# Designing a nanobody against a cytochrome b5 heme-binding domain

A loop tyrosine stands among the hydrophobic side chains of this site, next to a helical stretch carrying more aromatic rings. The target is a cytochrome b5 heme-binding domain-containing protein from Deuterostomia, and the binder is a 113-residue nanobody. Binding was never measured, and every structure and outcome here comes from prediction.

Target sequence: QKVSQAWWWAPVVPATWEAEENLLTYTGREDQPIYLAVKGVVFDVTSGKEFYGRGAPYNALTGKDSTRGVAKMSLDPADLTHDTTGLTAKELEALEDIFTKVYKAKYPIVGYTARRILNEDGSPNLDFKPEDQPHFDIKDEF

Starting nanobody: QVQLQESGGGLVQAGGSLRLSCAASGNISNIFSIGWYRQAPGKEREFVAAIFRNGSTQYADSVKGRFTISRDNAKNTVYLQMNSLKPEDTAVYYCASHPPEYWGQGTQVTVSS

In silico complex, binder last:
Amino acid sequence: QKVSQAWWWAPVVPATWEAEENLLTYTGREDQPIYLAVKGVVFDVTSGKEFYGRGAPYNALTGKDSTRGVAKMSLDPADLTHDTTGLTAKELEALEDIFTKVYKAKYPIVGYTARRILNEDGSPNLDFKPEDQPHFDIKDEF
Amino acid sequence: QVQLQESGGGLVQAGGSLRLSCAASGNISNIFSIGWYRQAPGKEREFVAAIFRNGSTQYADSVKGRFTISRDNAKNTVYLQMNSLKPEDTAVYYCASHPPEYWGQGTQVTVSS
């Protein structure tokens, strides 16, 4: 029994469930927050509602993990998924660049998807590392 | 670095037309879309129209049927043709890319009744 794994898991699993449920809900209807996930990281993109809000050009990326669409610069429904299978080196490089320079730089992290934190069998993903946003306090967007 | 420069704003009577231009320069190969966003006094900036890398377009509901976005790839310029203008269209119009995010300086459009 790995005590250290059990210890850090316990508070993360409920937060993961809440963040992922909020992700599915928050697509910019009415005055709701707007969430999307990239690389399994859930971002609050409400301050970018001119890009991500309802009726805005990138609304299709919201409410889900849109990693593939970001990497491919694509809003095709088949690309609105976390699946990075078959992405080229250039697409993976673009994904990392956008993830860092757009999402991590501009939008606060509000959680992580279960796929990022957990393996398929529900055990902890031992490779999970939280993302660092030292320039953000979630209460202050600057 | 990408630089976006708007032009073509001005004063126009309601029902009139105006064409805005957005000249893009710099490393534009990785821009997913270029579009127009506007901010009226006392309001938040809002989406107007965008043209995507693949040529598809999107419009805010408030401008559909009146505004047309287009692109001249040889000149790296995006245009917004604004017809049937209303006083409610009065705003500073910004050209912007995203992602990556770059903004022009804005051009004033004033529609008089």

Numbering runs sequentially along each chain, without an antibody scheme. The tyrosine, target Y58, initially meets binder F32 and S33 in CDR1, F52 in CDR2, and H98 and P99 in CDR3. The binder's framework covers target E50, F51, A56 and P57 and forms salt bridges with K49 and E50. Each mutant is built on the running best and compared with it, and only improvements are kept.

## E101Q

Introducing E101Q into the binder increases its predicted affinity. This CDR3 glutamate lay against target F51 and formed a salt bridge with K106; glutamine gives up the bridge but packs against both. Binder H98 also gains target V102 and stops packing on Y52, while binder P99 leaves target Y58. A neutral amide may suit these aromatic surroundings better than a charge. This becomes the running best.

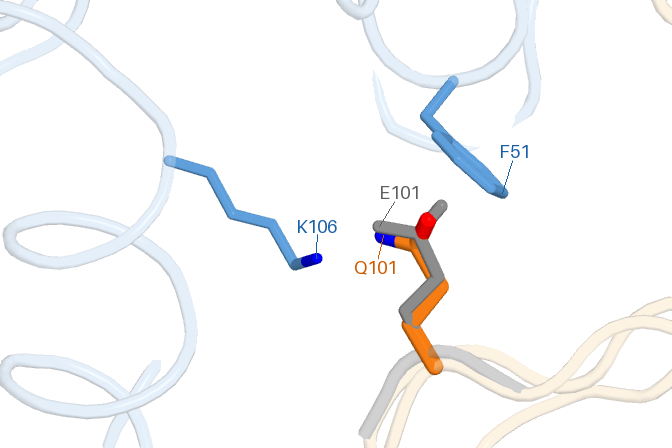
E101Q beside target F51 and K106, with the old side chain gray, the new one orange and target residues blue. Dashes in these pictures mark polar contacts in a single prediction; some don't hold up in repeat predictions, and the text doesn't count them.

## F32L

F32L leaves predicted binding about unchanged. The CDR1 phenylalanine rested on target Y58, M73 and L75, and leucine reaches Y58 and M73 but not L75. The ring therefore seems dispensable, though the edit is not kept.

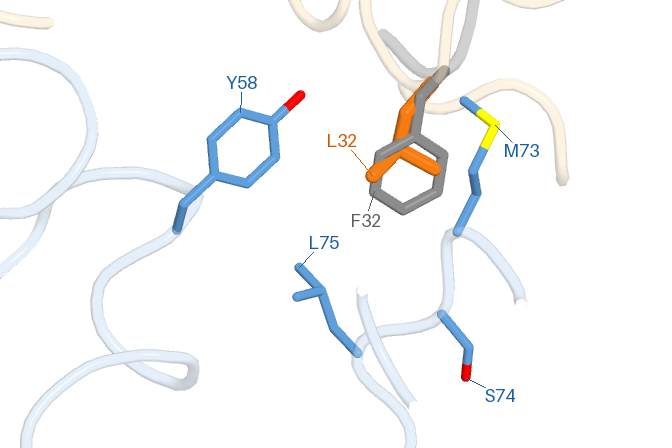
F32L with target Y58, M73 and L75.

## S33K

The S33K variant is expected to bind far worse. Serine donated or accepted a hydrogen bond at target Y58, whereas lysine yields no reliable model of the complex. A long, charged chain probably fits poorly so close to that ring.

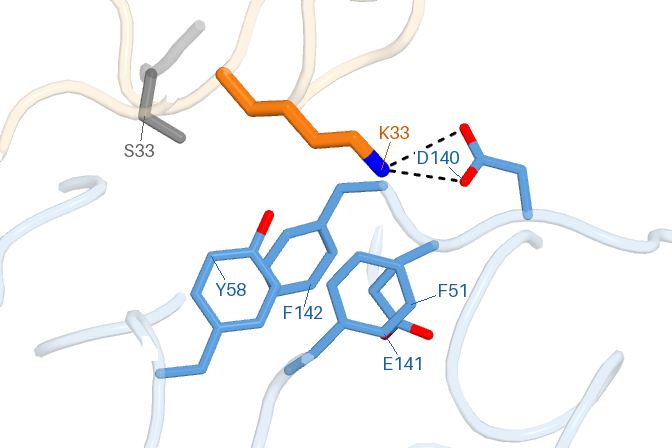
S33K with target F51 and Y58.

## F32L and H98Y

The computed call for F32L with H98Y is a loss. Histidine touched target F51, Y58 and V102 and hydrogen-bonded to Y52 and Y58. Tyrosine instead lies against Y58 and L61 and bonds to target Y103, while the leucine holds only M73. Since F32L alone was neutral, the tyrosine's shift away from F51 and Y52 may be the cost in this setting.

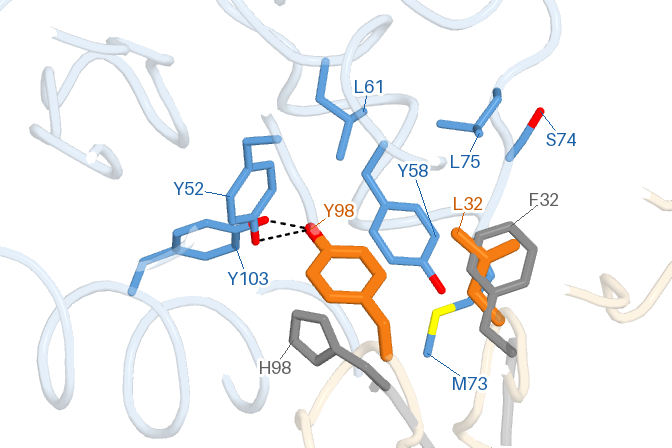
H98Y and F32L with target Y52, Y58, L61, M73 and Y103.

## P99F

The P99F variant is predicted to lose much of its affinity. The CDR3 proline sat against target I98, and phenylalanine leaves the binder without a dependable placement. The ring may be too bulky, or the loop may need proline's rigidity.

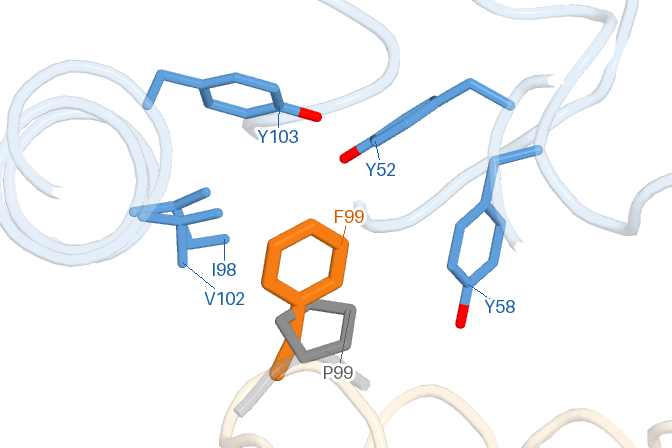
P99F with target Y58, I98 and V102.

## F32T and H98F

In this binder, F32T with H98F sharply reduces modelled binding. Threonine shrinks the hydrophobic side chain facing target M73, and phenylalanine cannot make histidine's hydrogen bond to target Y52. No convincing complex emerges, and either edit could be responsible.

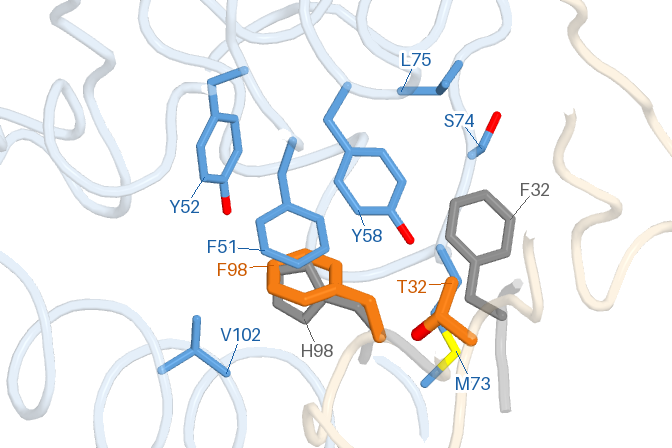
H98F and F32T with target F51, Y52, Y58 and M73.

## F32L and H98N

Introducing F32L and H98N greatly decreases predicted affinity, and the binder's position becomes uncertain. Leucine alone was tolerated, so suspicion falls on asparagine, which is polar but lacks the ring that lay against target F51 and Y58.

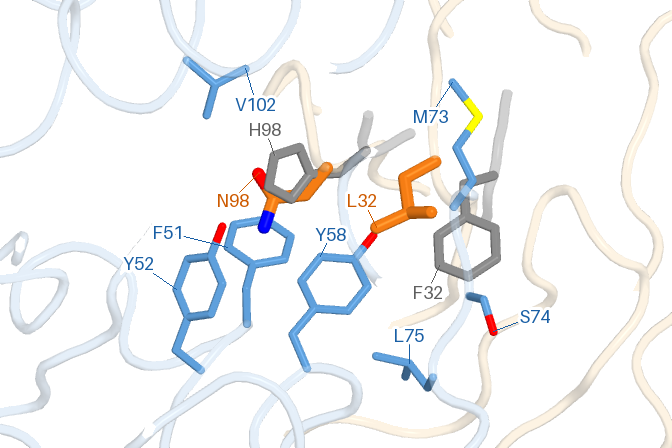
H98N and F32L with target F51, Y52, Y58 and M73.

## F32Y and Y59N

F32Y with Y59N leaves expected binding much as it was. The new tyrosine keeps target Y58 and M73, loses L75, and hydrogen-bonds to the M73 backbone. Binder position 59, in CDR2, makes no lasting contact either way. Binder Q58 gains a bond to the target G55 backbone while binder F52 loses L75, so the changes may cancel.

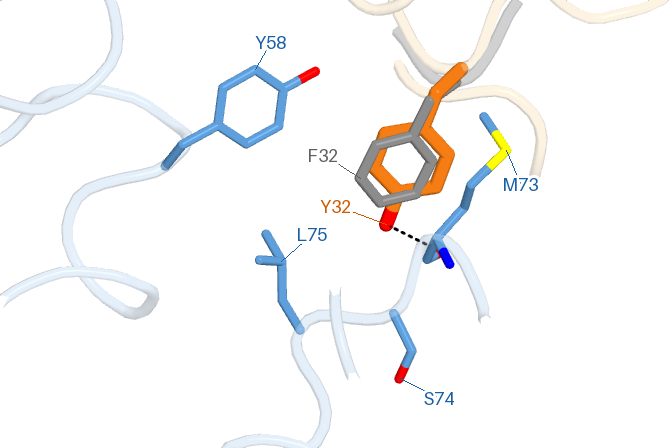
F32Y with target Y58, M73 and L75.

## N30Q and Y59I

The N30Q, Y59I variant probably binds far worse, as it has no trustworthy predicted pose. Binder N30, in CDR1, only grazed target M73, and Y59 had no stable contact. The contacts do not explain this result.

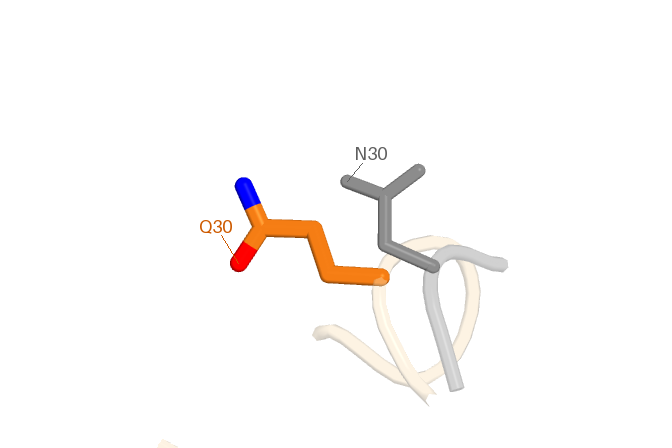
N30Q, with no target residue near enough to draw.

## H98Y and P100S

The computed call for H98Y with P100S is a gain. This time tyrosine packs against target F51, Y52 and Y58 and preserves the hydrogen bond to Y52. Serine brushes target V102 and K106, where proline had no steady contact. Binder A96 now reaches F51, and Q101 adds V102 and a bond to Y52. Removing proline may let CDR3 seat the larger ring, although neither edit is isolated. Both enter the running best.

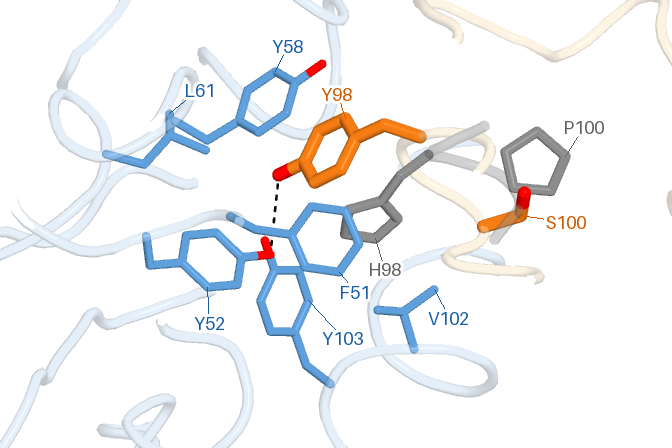
H98Y and P100S with target F51, Y52, Y58 and V102.

## F52W and Q101I

The F52W, Q101I variant is expected to lose a great deal of affinity. Tryptophan extends the CDR2 contact from target Y58 to M73 and L75. Isoleucine, however, keeps only F51, surrendering glutamine's packing on target V102, K106 and Y107 and its hydrogen bonds to Y52 and Y107. Losing that network is a plausible cause, but the tryptophan and shifts in framework contacts could contribute.

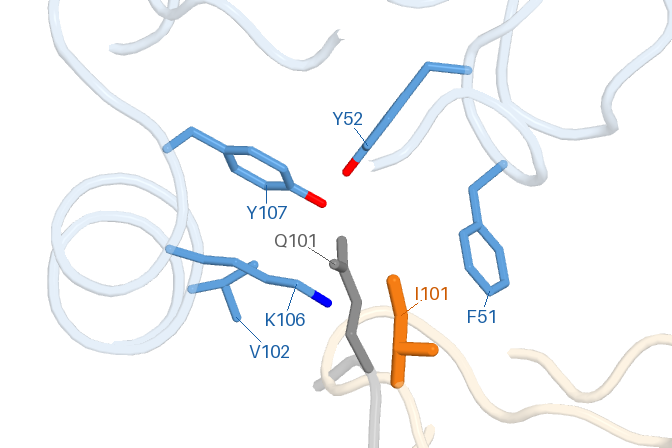
Q101I with target F51, Y52, V102, K106 and Y107.

## F32L and N54D

In this binder, F32L with N54D boosts predicted binding. Leucine retains target M73 and releases Y58, while CDR2 position 54 has no persistent contact before or after. The contacts offer no explanation, and neither edit can be credited alone. The pair joins the running best.

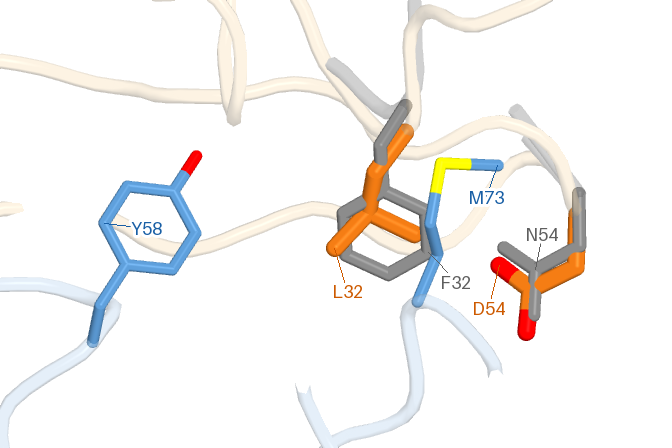
F32L and N54D with target Y58 and M73.

## Y98K and P99I

Introducing Y98K and P99I severely decreases computed affinity, leaving no credible pose. Lysine replaces the ring amid target F51, Y52 and Y58 with a flexible cation, and isoleucine displaces the proline against target M73 and I98. Either could unsettle CDR3.

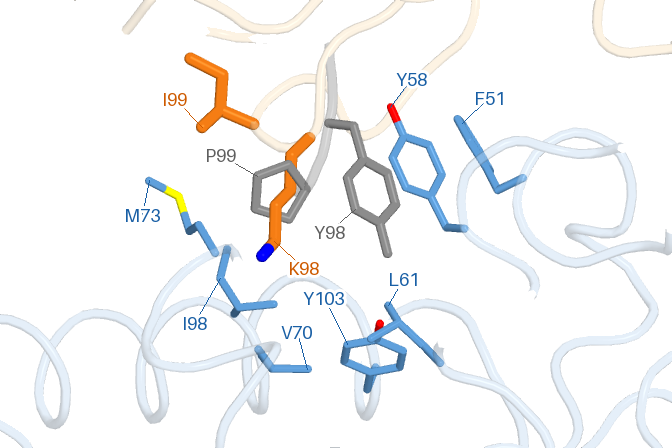
Y98K and P99I laid onto the earlier design's pose, with target F51, Y58, M73 and I98.

## L32I and Y98R

L32I with Y98R greatly weakens predicted binding, and the complex cannot be modelled with confidence. Isoleucine changes the branching beside target M73, while arginine brings positive charge among the target's aromatic rings. The latter seems more disruptive, but their effects are not separated.

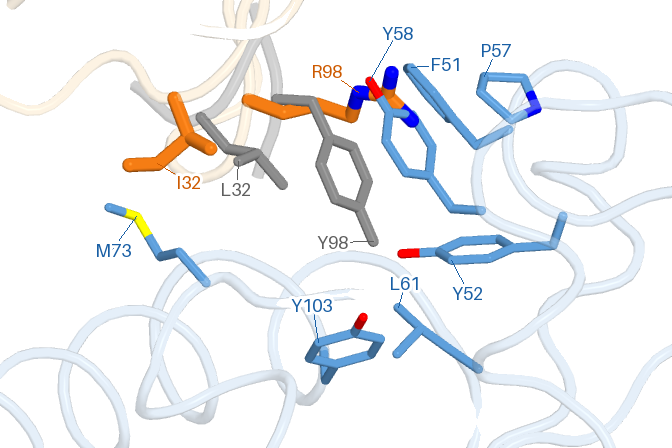
Y98R and L32I laid onto the earlier design's pose, with target F51, Y52, Y58 and M73.

## S33N

The S33N variant is predicted to bind worse. Asparagine keeps serine's hydrogen bond to target Y58 and adds packing there, and binder A50 gains target P57. Extra contact evidently need not help. Together with S33K, this suggests that the position has room only for a small side chain.

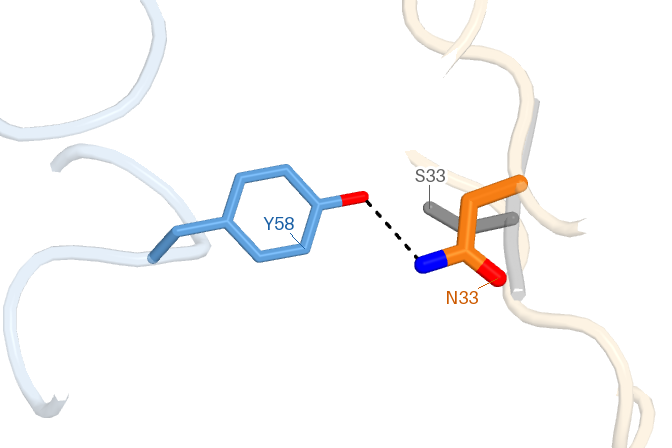
S33N with target Y58.

## Y98H and S100D

The modelled call for Y98H with S100D is a loss. Histidine reproduces tyrosine's contacts with target F51, Y52 and Y58, and aspartate only skims target I98, V102 and K106. Binder Q101 trades packing on K106 for a backbone hydrogen bond. The smaller ring or the added charge may be responsible, but the contacts do not distinguish them.

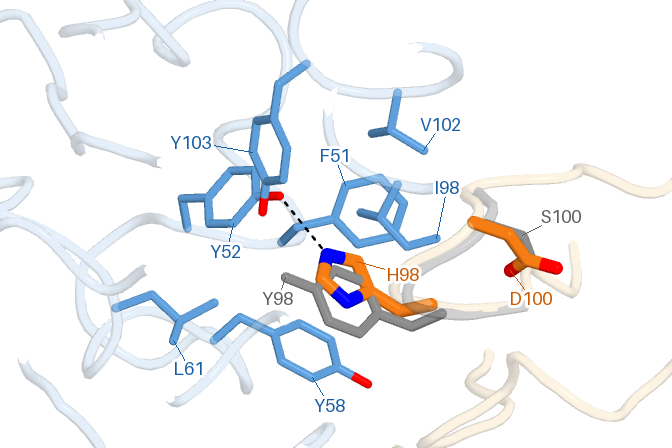
Y98H and S100D with target F51, Y52, Y58, I98 and V102.

## Q58N and Q101D

The Q58N, Q101D variant is expected to lose affinity heavily and has no well-defined pose. Both edits shorten a side chain: binder Q58 rested on target P57, and Q101 bonded to target Y52 and Y107. Aspartate also restores the charge removed by E101Q, which may add to the cost.

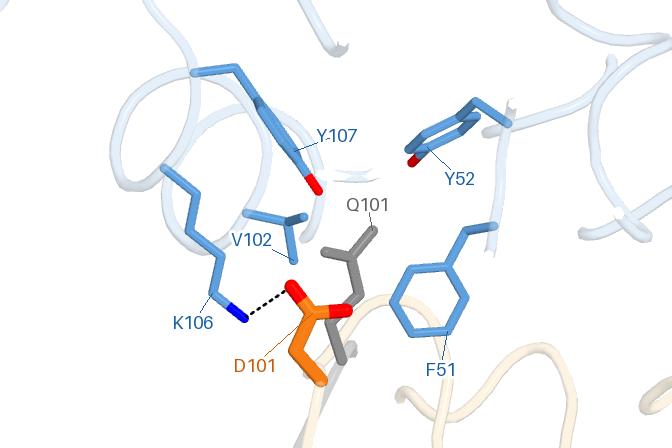
Q101D with target F51, Y52, K106 and Y107.

## Y98E

In this binder, Y98E reduces predicted binding. Glutamate still touches target F51 and Y58 but loses both packing and hydrogen bonding with Y52. Smaller changes follow elsewhere, including binder L32 regaining target Y58. As a lone edit, it supports the inference that this aromatic cluster prefers a polar ring to an acid.

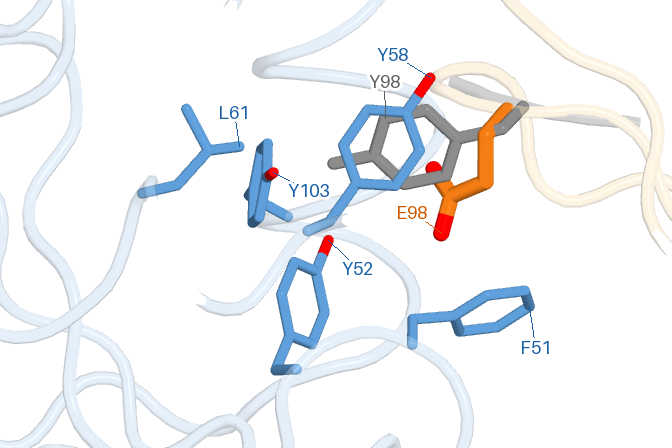
Y98E with target F51, Y52 and Y58.

## What the target wants from a binder

The best design combines F32L, N54D, H98Y, P100S and E101Q. It is predicted to bind far better than the start, with a confidently modelled interface.

Final nanobody: QVQLQESGGGLVQAGGSLRLSCAASGNISNILSIGWYRQAPGKEREFVAAIFRDGSTQYADSVKGRFTISRDNAKNTVYLQMNSLKPEDTAVYYCASYPSQYWGQGTQVTVSS

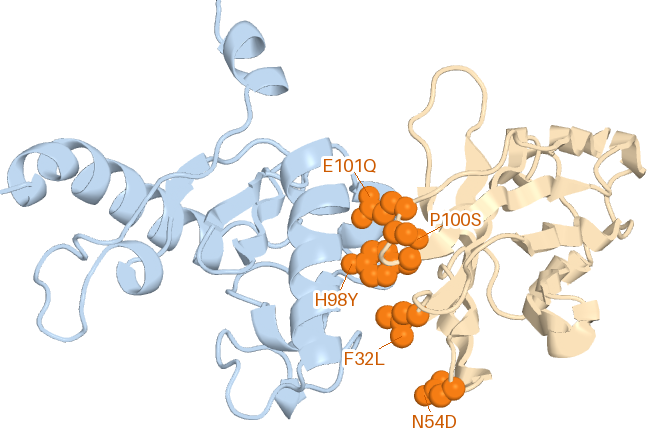
The final complex, with the target pale blue, the binder pale orange and side chains that differ from the start as orange spheres.

The predictions favor a binder organized around target F51, Y52 and Y58. Binder position 98 suits a ring that can hydrogen-bond, preferably tyrosine accompanied by S100. Position 101 suits neutral glutamine, reaching target Y52 and Y107. Small serine at 33 and proline at 99 are best retained, while position 32 accepts leucine, phenylalanine or tyrosine against target M73.

Around this core, binder Y37 and W103 cover target E50 and F51, binder F47 and Q58 rest on target P57, and binder F52 meets target Y58 and L75. Binder E44 and R45 pair with target K49 and E50. These framework contacts persist, although the framework itself is never edited.

The predictions disfavor larger residues at binder positions 33 and 99, charge at 98, and replacing Q101 with an acid or a purely hydrophobic side chain, though several of these lessons rest on paired edits. An added contact or a salt bridge is not by itself a sign of a better design.